The target was bS6, a protein of the small subunit of the bacterial ribosome. Its site lay across the face of a β-sheet, extending to an adjoining loop and a proline-rich tail, and the binder was a nanobody. All structures and binding effects described here were predicted by computation, and none was measured in a laboratory.

Target sequence: MRDYELVLLVSPDVGDEGFPATVERVSKFIQDRGGEIKNVDQWGRRRLAYQIRRFNEGFYAVTHFSLEPNEVRSLEGNLDLAEDILRHLVVRHEEVPPPPPRRERAPASAQADAPSGKE

Starting nanobody: QVQLVESGGGLVQAGGSLRLSCAASGFTFIPYEMAWYRQAPGKEREWVAAIRTSSGSTRYADSVKGRFTISRDNAKNTVYLQMNSLKPEDTAVYYCNVVAVDPLLRRYYYWGQGTQVTVSA

Co-folded model of the target and the binder:
Amino acid sequence: MRDYELVLLVSPDVGDEGFPATVERVSKFIQDRGGEIKNVDQWGRRRLAYQIRRFNEGFYAVTHFSLEPNEVRSLEGNLDLAEDILRHLVVRHEEVPPPPPRRERAPASAQADAPSGKE
Amino acid sequence: QVQLVESGGGLVQAGGSLRLSCAASGFTFIPYEMAWYRQAPGKEREWVAAIRTSSGSTRYADSVKGRFTISRDNAKNTVYLQMNSLKPEDTAVYYCNVVAVDPLLRRYYYWGQGTQVTVSA
């Protein structure tokens, strides 16, 4: 068991009533695989900083959960197949945040810390 | 342009208190987490405390648990660090850090310029 955070960007097409249902479905998937939901933070509808696909907005949620590390791939696979989830990010919920990239070149602009998932 | 402005540093005797503030503005991405780091001379920058901007969940480095409290203003992107029972080893430049997410859920880190905290014995 390890603690993780899941950030979801959910399609605006689900609507205000559909968003909580999508979050709950994902929470149930985690629980069905032996995980525990520790906190769910539904940010709600937000304007996107730039368009993704054809959408200028979406619903954001952040879930703090525990799960066996070998089940995280199953979770990510489930999220990849979901039509109502535009993007997802799973990161470890660490007591000590990972140090940011050592960049002084990045202005107030982004020192992107790309999600792990591919090489 | 994103701006992070720290304030509240200064010189204080051991056992004293200071309250740091970090005013954040100009984000086009969504702030996800705000944090404080510190760096003493000749040492690596270390994490001190963090708060998630939506839920208010907090985390602390072991060296400051029970003495420091991170909080944020509900109405804006301002984070505070209440530092109590200060020790000389808390002497450092304190940096505000914000992590924001873009629509592809990539994380971006933003830093302030720092505020000096000096704790005299």

Residues are numbered sequentially along each chain, without an antibody numbering scheme. Initially, the binder's CDR1 lay against the target's W43 and R46, CDR2 reached E5 and D41, and CDR3 covered V7, L89 and the loop around Y50. Each candidate was made from, and compared with, the best design so far, called the template. Edits always refer to binder residues.

I30E/V101L was predicted to bind much more tightly than the starting design. In CDR1, I30 had rested against the target's W43, R46 and Y60. Glutamate kept the aromatic contacts and added a salt bridge to R46. In CDR3, the longer leucine met V7, whereas valine had touched W43. Both changes made chemical sense, though their contributions could not be separated. This candidate became the template.

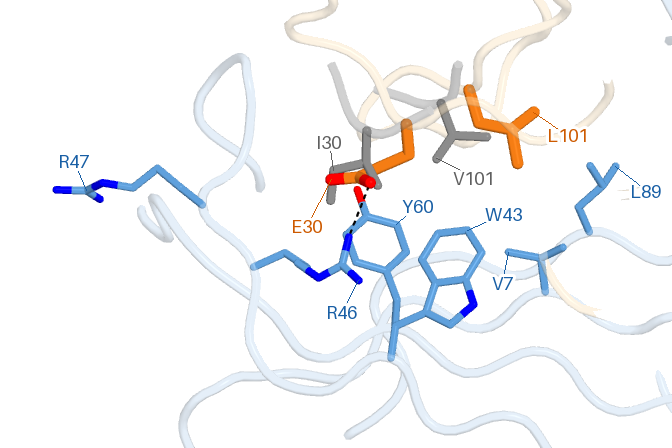
I30E/V101L near target V7, W43, R46 and Y60, with old side chains gray, new ones orange and target residues blue. Throughout, dashed lines are the polar contacts of just the one model drawn; the description keeps to bonds found in a majority of the models.

L104V/Y110R gave a much poorer predicted binder, which the model could not place reliably. The binder's L104 had nestled among the target's Y50, I52 and R87, which a shorter valine might not span. Y110 had made no consistent contact, but its new positive charge could also have mattered.

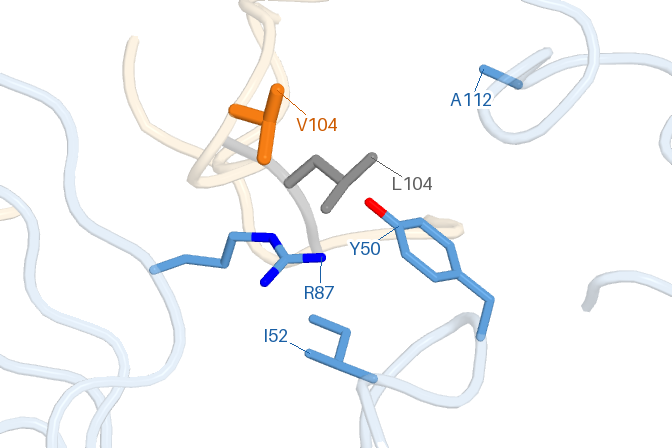
L104V beside target Y50, I52 and R87.

E30Y/L105E was far less likely to bind, by the model, and no dependable arrangement emerged. Tyrosine could not preserve the salt bridge to target R46. Glutamate put a charge where leucine had lain against target V7, R87, H88 and L89, and partly burying it would probably be costly.

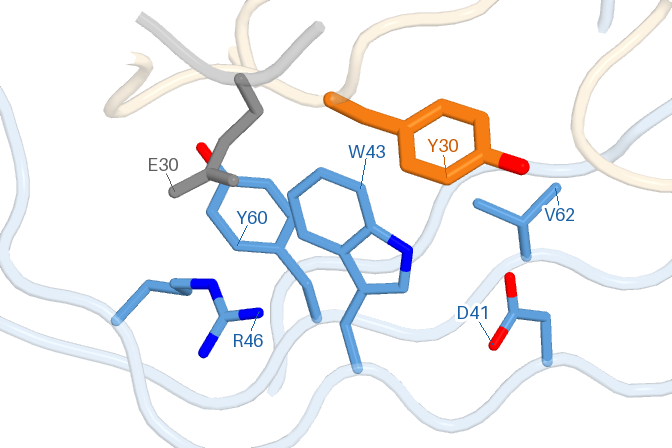
E30Y beside target W43, R46 and Y60.

A50I/P103T was predicted to be very harmful, leaving the binding geometry uncertain. The binder's P103 had fitted against the target's L48, A49 and Y50. Threonine lacks the ring that restrains the backbone, so CDR3 may have loosened. A50, in CDR2, had no regular target contact, although isoleucine could have crowded the binder itself.

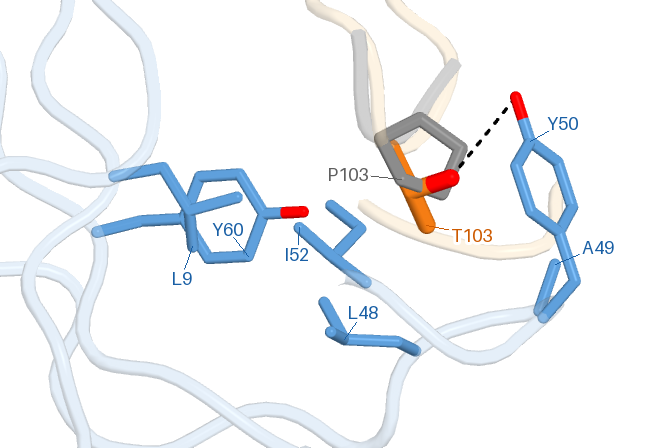
P103T beside target L48, A49 and Y50.

E33M/R52F produced a better predicted binder. Glutamate had only grazed the target's P97, whereas methionine settled against it. In CDR2, R52 had formed a salt bridge with target E5 and hydrogen bonds to the backbone of R92 and H93. Phenylalanine gave these up and lay against E5 and H93. Nearby, the binder's S54 gained hydrogen bonds to D41 and W43, and S55 gained one to E5. Nonpolar packing and the new bonds apparently outweighed the lost ones, and both edits entered the template.

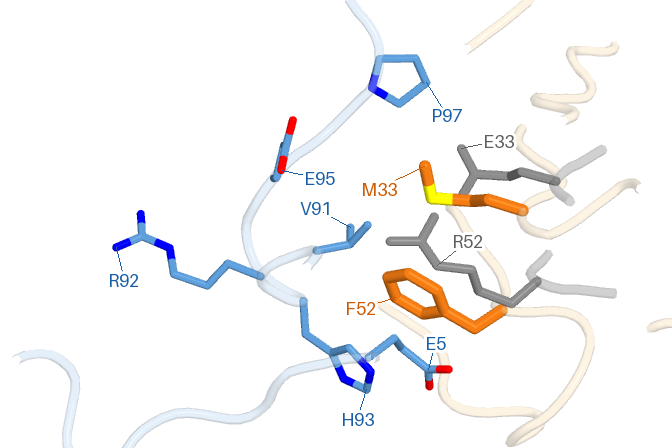
E33M/R52F near target E5, R92, H93 and P97.

M33E/F52L was predicted to bind much more weakly. The restored glutamate lost hold of target P97, and leucine kept contact with E5 but no longer reached H93. The binder's S54 also lost its hydrogen bonds to D41 and W43. This supported the earlier pair without showing which member mattered more.

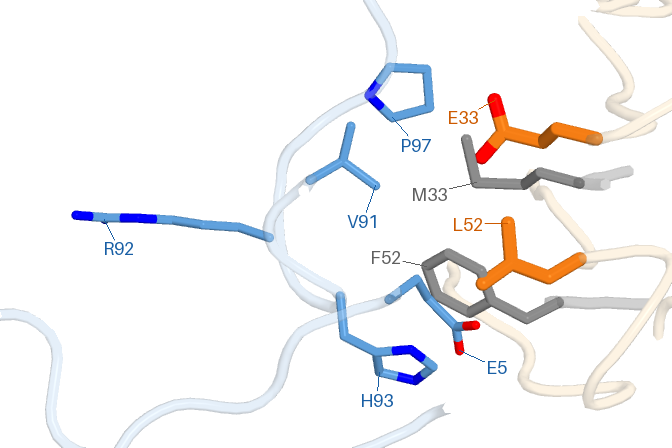
M33E/F52L near target E5, H93 and P97.

For S55L/L104A, the predicted harm was large. Serine had hydrogen-bonded to target E5 and touched H64, while leucine merely brushed D41. Alanine at 104 made a backbone hydrogen bond to Y50 but surrendered the side-chain packing with Y50, I52 and R87. Either loss could have been responsible.

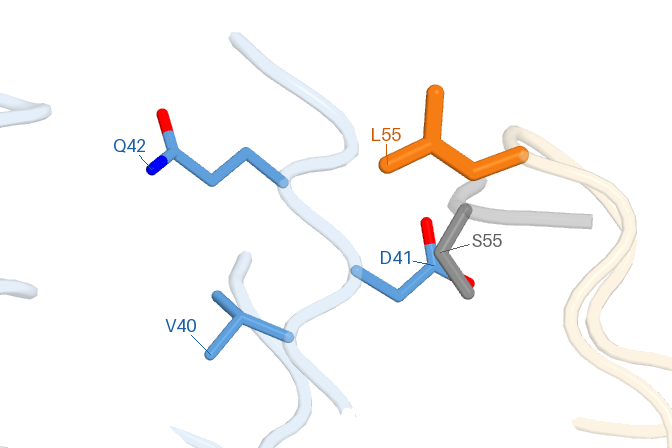
S55L near target V40, D41 and Q42, with the old binder laid onto the new pose.

L101F/P103L made binding far less likely, by the model, which found no convincing placement. The binder's L101 had sat against target V7 and L89, where a rigid aromatic ring may have been too bulky. Leucine at 103 preserved nonpolar character but removed proline's backbone restraint.

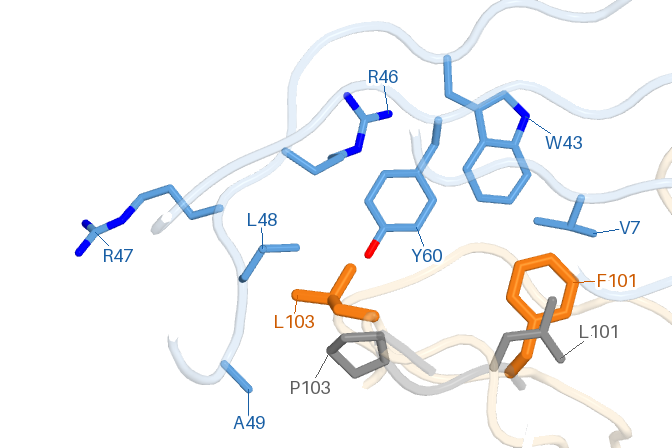
L101F/P103L near target V7, L48, A49 and Y60.

L104H/L105I was a much poorer predicted binder, with no trustworthy complex to inspect. Histidine brought polarity to the contact with target Y50, I52 and R87. Isoleucine matches leucine in size but branches closer to the backbone, which may have spoiled the fit against V7 and L89.

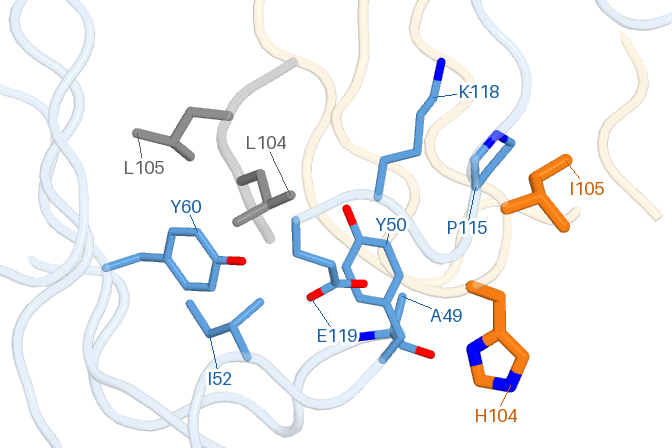
L104H/L105I laid onto the earlier design's pose, near target Y50, I52 and Y60.

Y32F/T53I was predicted to be helpful. The binder's Y32 had touched target V91, while phenylalanine contacted E5 and V7 as well. Removing the hydroxyl plausibly let the ring settle onto this partly nonpolar stretch of sheet. Neither residue at 53 made lasting target contact, so the contacts did not explain any contribution from that edit. Both were carried forward in the new template.

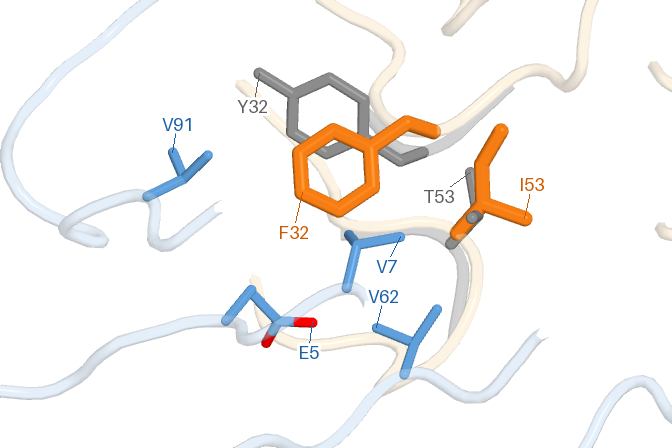
Y32F/T53I near target E5, V7 and V91.

F52E/L105Y was predicted to bind far more weakly, and its position on the target was unresolved. Glutamate replaced the ring lying against target E5 and H93, inviting repulsion from E5. Tyrosine may have been too large for leucine's place beside V7 and L89.

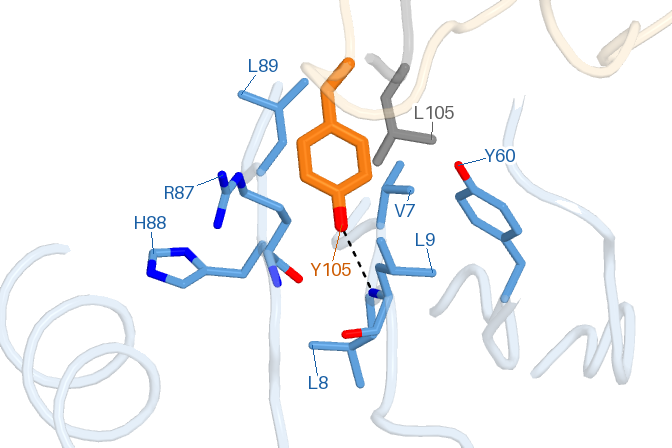
L105Y beside target V7, R87, H88 and L89.

P103V/Y108H was less likely to bind, by the model. Valine made a backbone hydrogen bond to target Y60 but lost proline's contacts with L48, A49 and Y50. The neighboring binder residue D102 lost its hydrogen bond to Y50, and F29 in CDR1 moved from A49 toward W43, R46 and Y60. Position 108 exchanged target D113 for A110 in the tail. The changes suggested a disturbed fit around the Y50 loop.

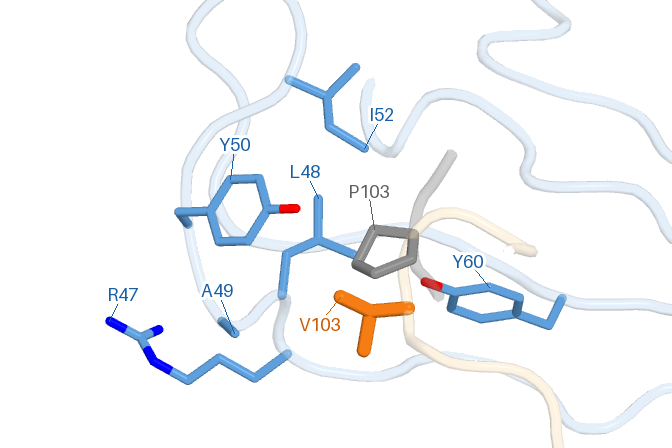
P103V near target L48, A49, Y50 and Y60.

F32A/R107K was predicted to be strongly harmful. Alanine was too short to keep the ring's contacts with target E5, V7 and V91. Lysine retained a positive charge but did not maintain arginine's salt bridge to E95. Neither new side chain stayed in contact with the target.

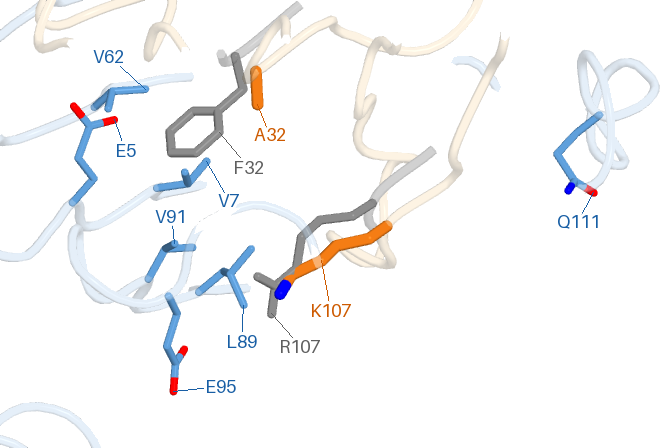
F32A/R107K near target E5, V7, V91 and E95.

With L101N/Y109L, predicted binding was much weaker and the model settled on no clear orientation. Asparagine introduced a polar amide against the target's nonpolar V7 and L89. At 109, leucine removed an aromatic ring that had touched target P98, a pairing that often suits proline.

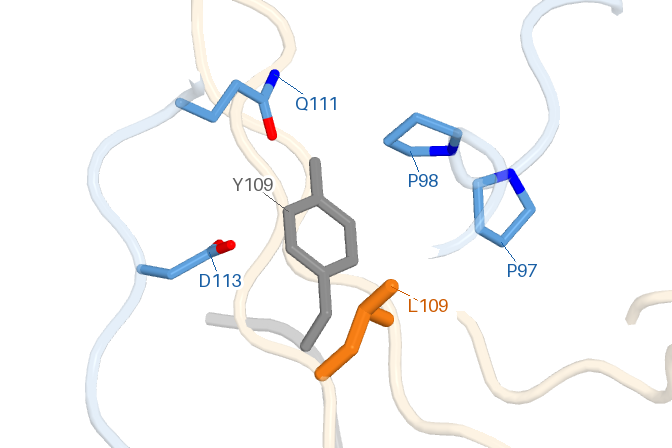
Y109L laid onto the earlier design's pose, near target P97 and P98.

P103M/R107W yielded a far poorer predicted binder. Methionine still reached target L48 and A49, and its backbone bonded to Y60, but it lost Y50. As with valine at this position, the hydrogen bond from binder D102 to Y50 disappeared. Tryptophan traded the E95 salt bridge for contact with target V91 and P98. The added nonpolar contacts apparently could not compensate.

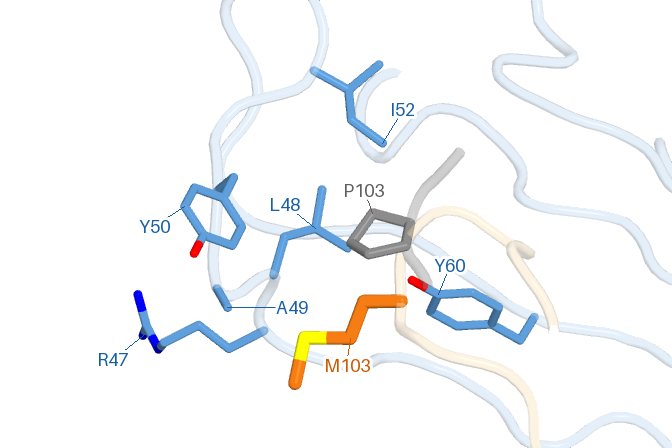
P103M near target L48, A49, Y50 and Y60.

V99L/R107Y was predicted to be harmless but no improvement, so the template stayed. Leucine reached target P98, where valine had made no persistent contact. Tyrosine gave up the E95 salt bridge and lay against the target's L89, P98 and P101, and the binder shifted position. That salt bridge therefore seemed replaceable, at least alongside V99L.

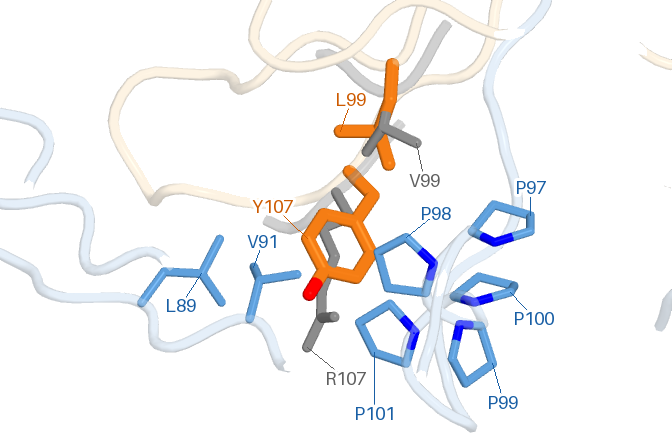
V99L/R107Y near target L89, P98 and P101.

S55L/L101N was much less likely to bind, by the model, and could not be positioned with confidence. It removed the serine hydroxyl that bonded to target E5 and put a polar group against V7 and L89. Each edit had already appeared in a much poorer predicted binder, but neither had been tried alone.

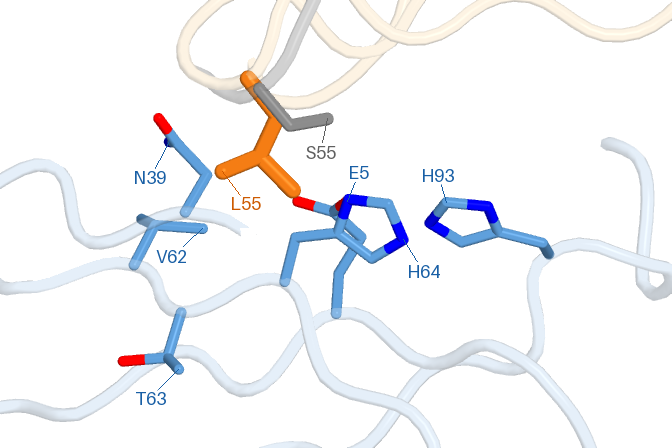
S55L laid onto the earlier design's pose, near target E5, V62 and H64.

M33F/V99W was predicted to bind much more weakly. Neither original residue held a steady target contact in this template. Phenylalanine now met target V96 and P97, and tryptophan met V91 and V96. Elsewhere, however, the binder's F29 left A49, E30 left Y60, and D102 lost its hydrogen bond to Y50. The large rings may have pushed the binder out of its former fit.

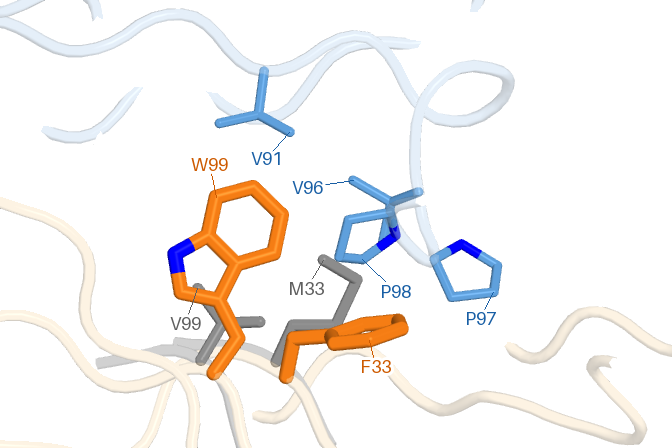
M33F/V99W near target V91, V96 and P97.

S57N/L105Y was predicted to be very harmful and gave no reliable binding geometry. The binder's S57 had hydrogen-bonded to target H64, and the longer asparagine might not have reproduced that bond. Tyrosine again displaced the leucine lying against V7, R87, H88 and L89. Its poor showing with different partner edits suggested, without proving, that the ring did not fit.

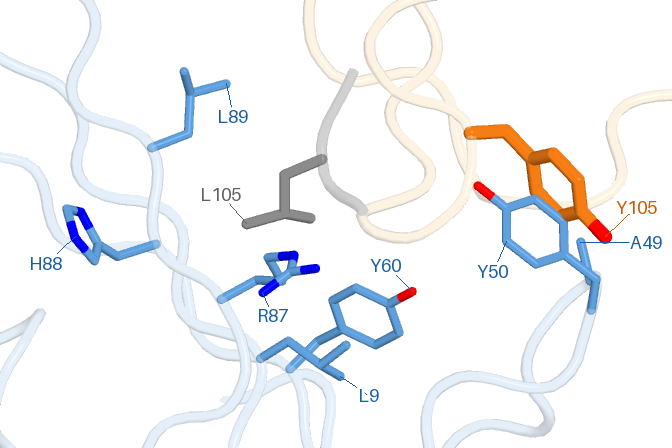
L105Y laid onto the earlier design's pose, near target R87, H88 and L89.

The best design overall was the template carrying I30E/Y32F/E33M/R52F/T53I/V101L. It was predicted to bind much more tightly than the starting nanobody, and its interface was modelled with confidence.

Final nanobody: QVQLVESGGGLVQAGGSLRLSCAASGFTFEPFMMAWYRQAPGKEREWVAAIFISSGSTRYADSVKGRFTISRDNAKNTVYLQMNSLKPEDTAVYYCNVVALDPLLRRYYYWGQGTQVTVSA

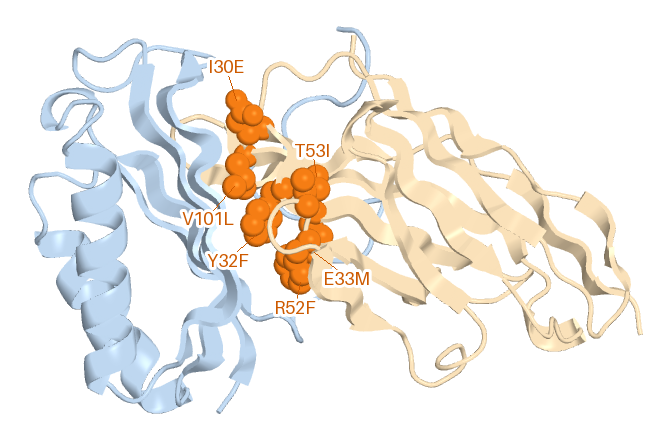
The final complex, with the target pale blue, the binder pale orange and side chains that differ from the start as orange spheres.

Taken together, the predictions favored well-fitted nonpolar side chains over the target's sheet: phenylalanine at binder position 32 and leucines at 101 and 105, covering V7, L89 and V91. The target's Y50 loop was best served by binder P103 and L104, with D102 supplying a hydrogen bond. Around this core, the model favored an acid at 30 facing target R46, phenylalanine at 52 against E5 and H93 together with methionine at 33, and small hydrogen-bonding serines at 54, 55 and 57 facing D41, E5 and H64. Position 107 appeared more adaptable.

Because edits came in pairs, these preferences remained inferences. The predictions argued against replacing P103, L104 or L105, even with similar residues, and against polar or aromatic side chains at 101. They also disfavored losing the ring at 32 or 52, and adding large rings at both 33 and 99, where new contacts came at the expense of established ones.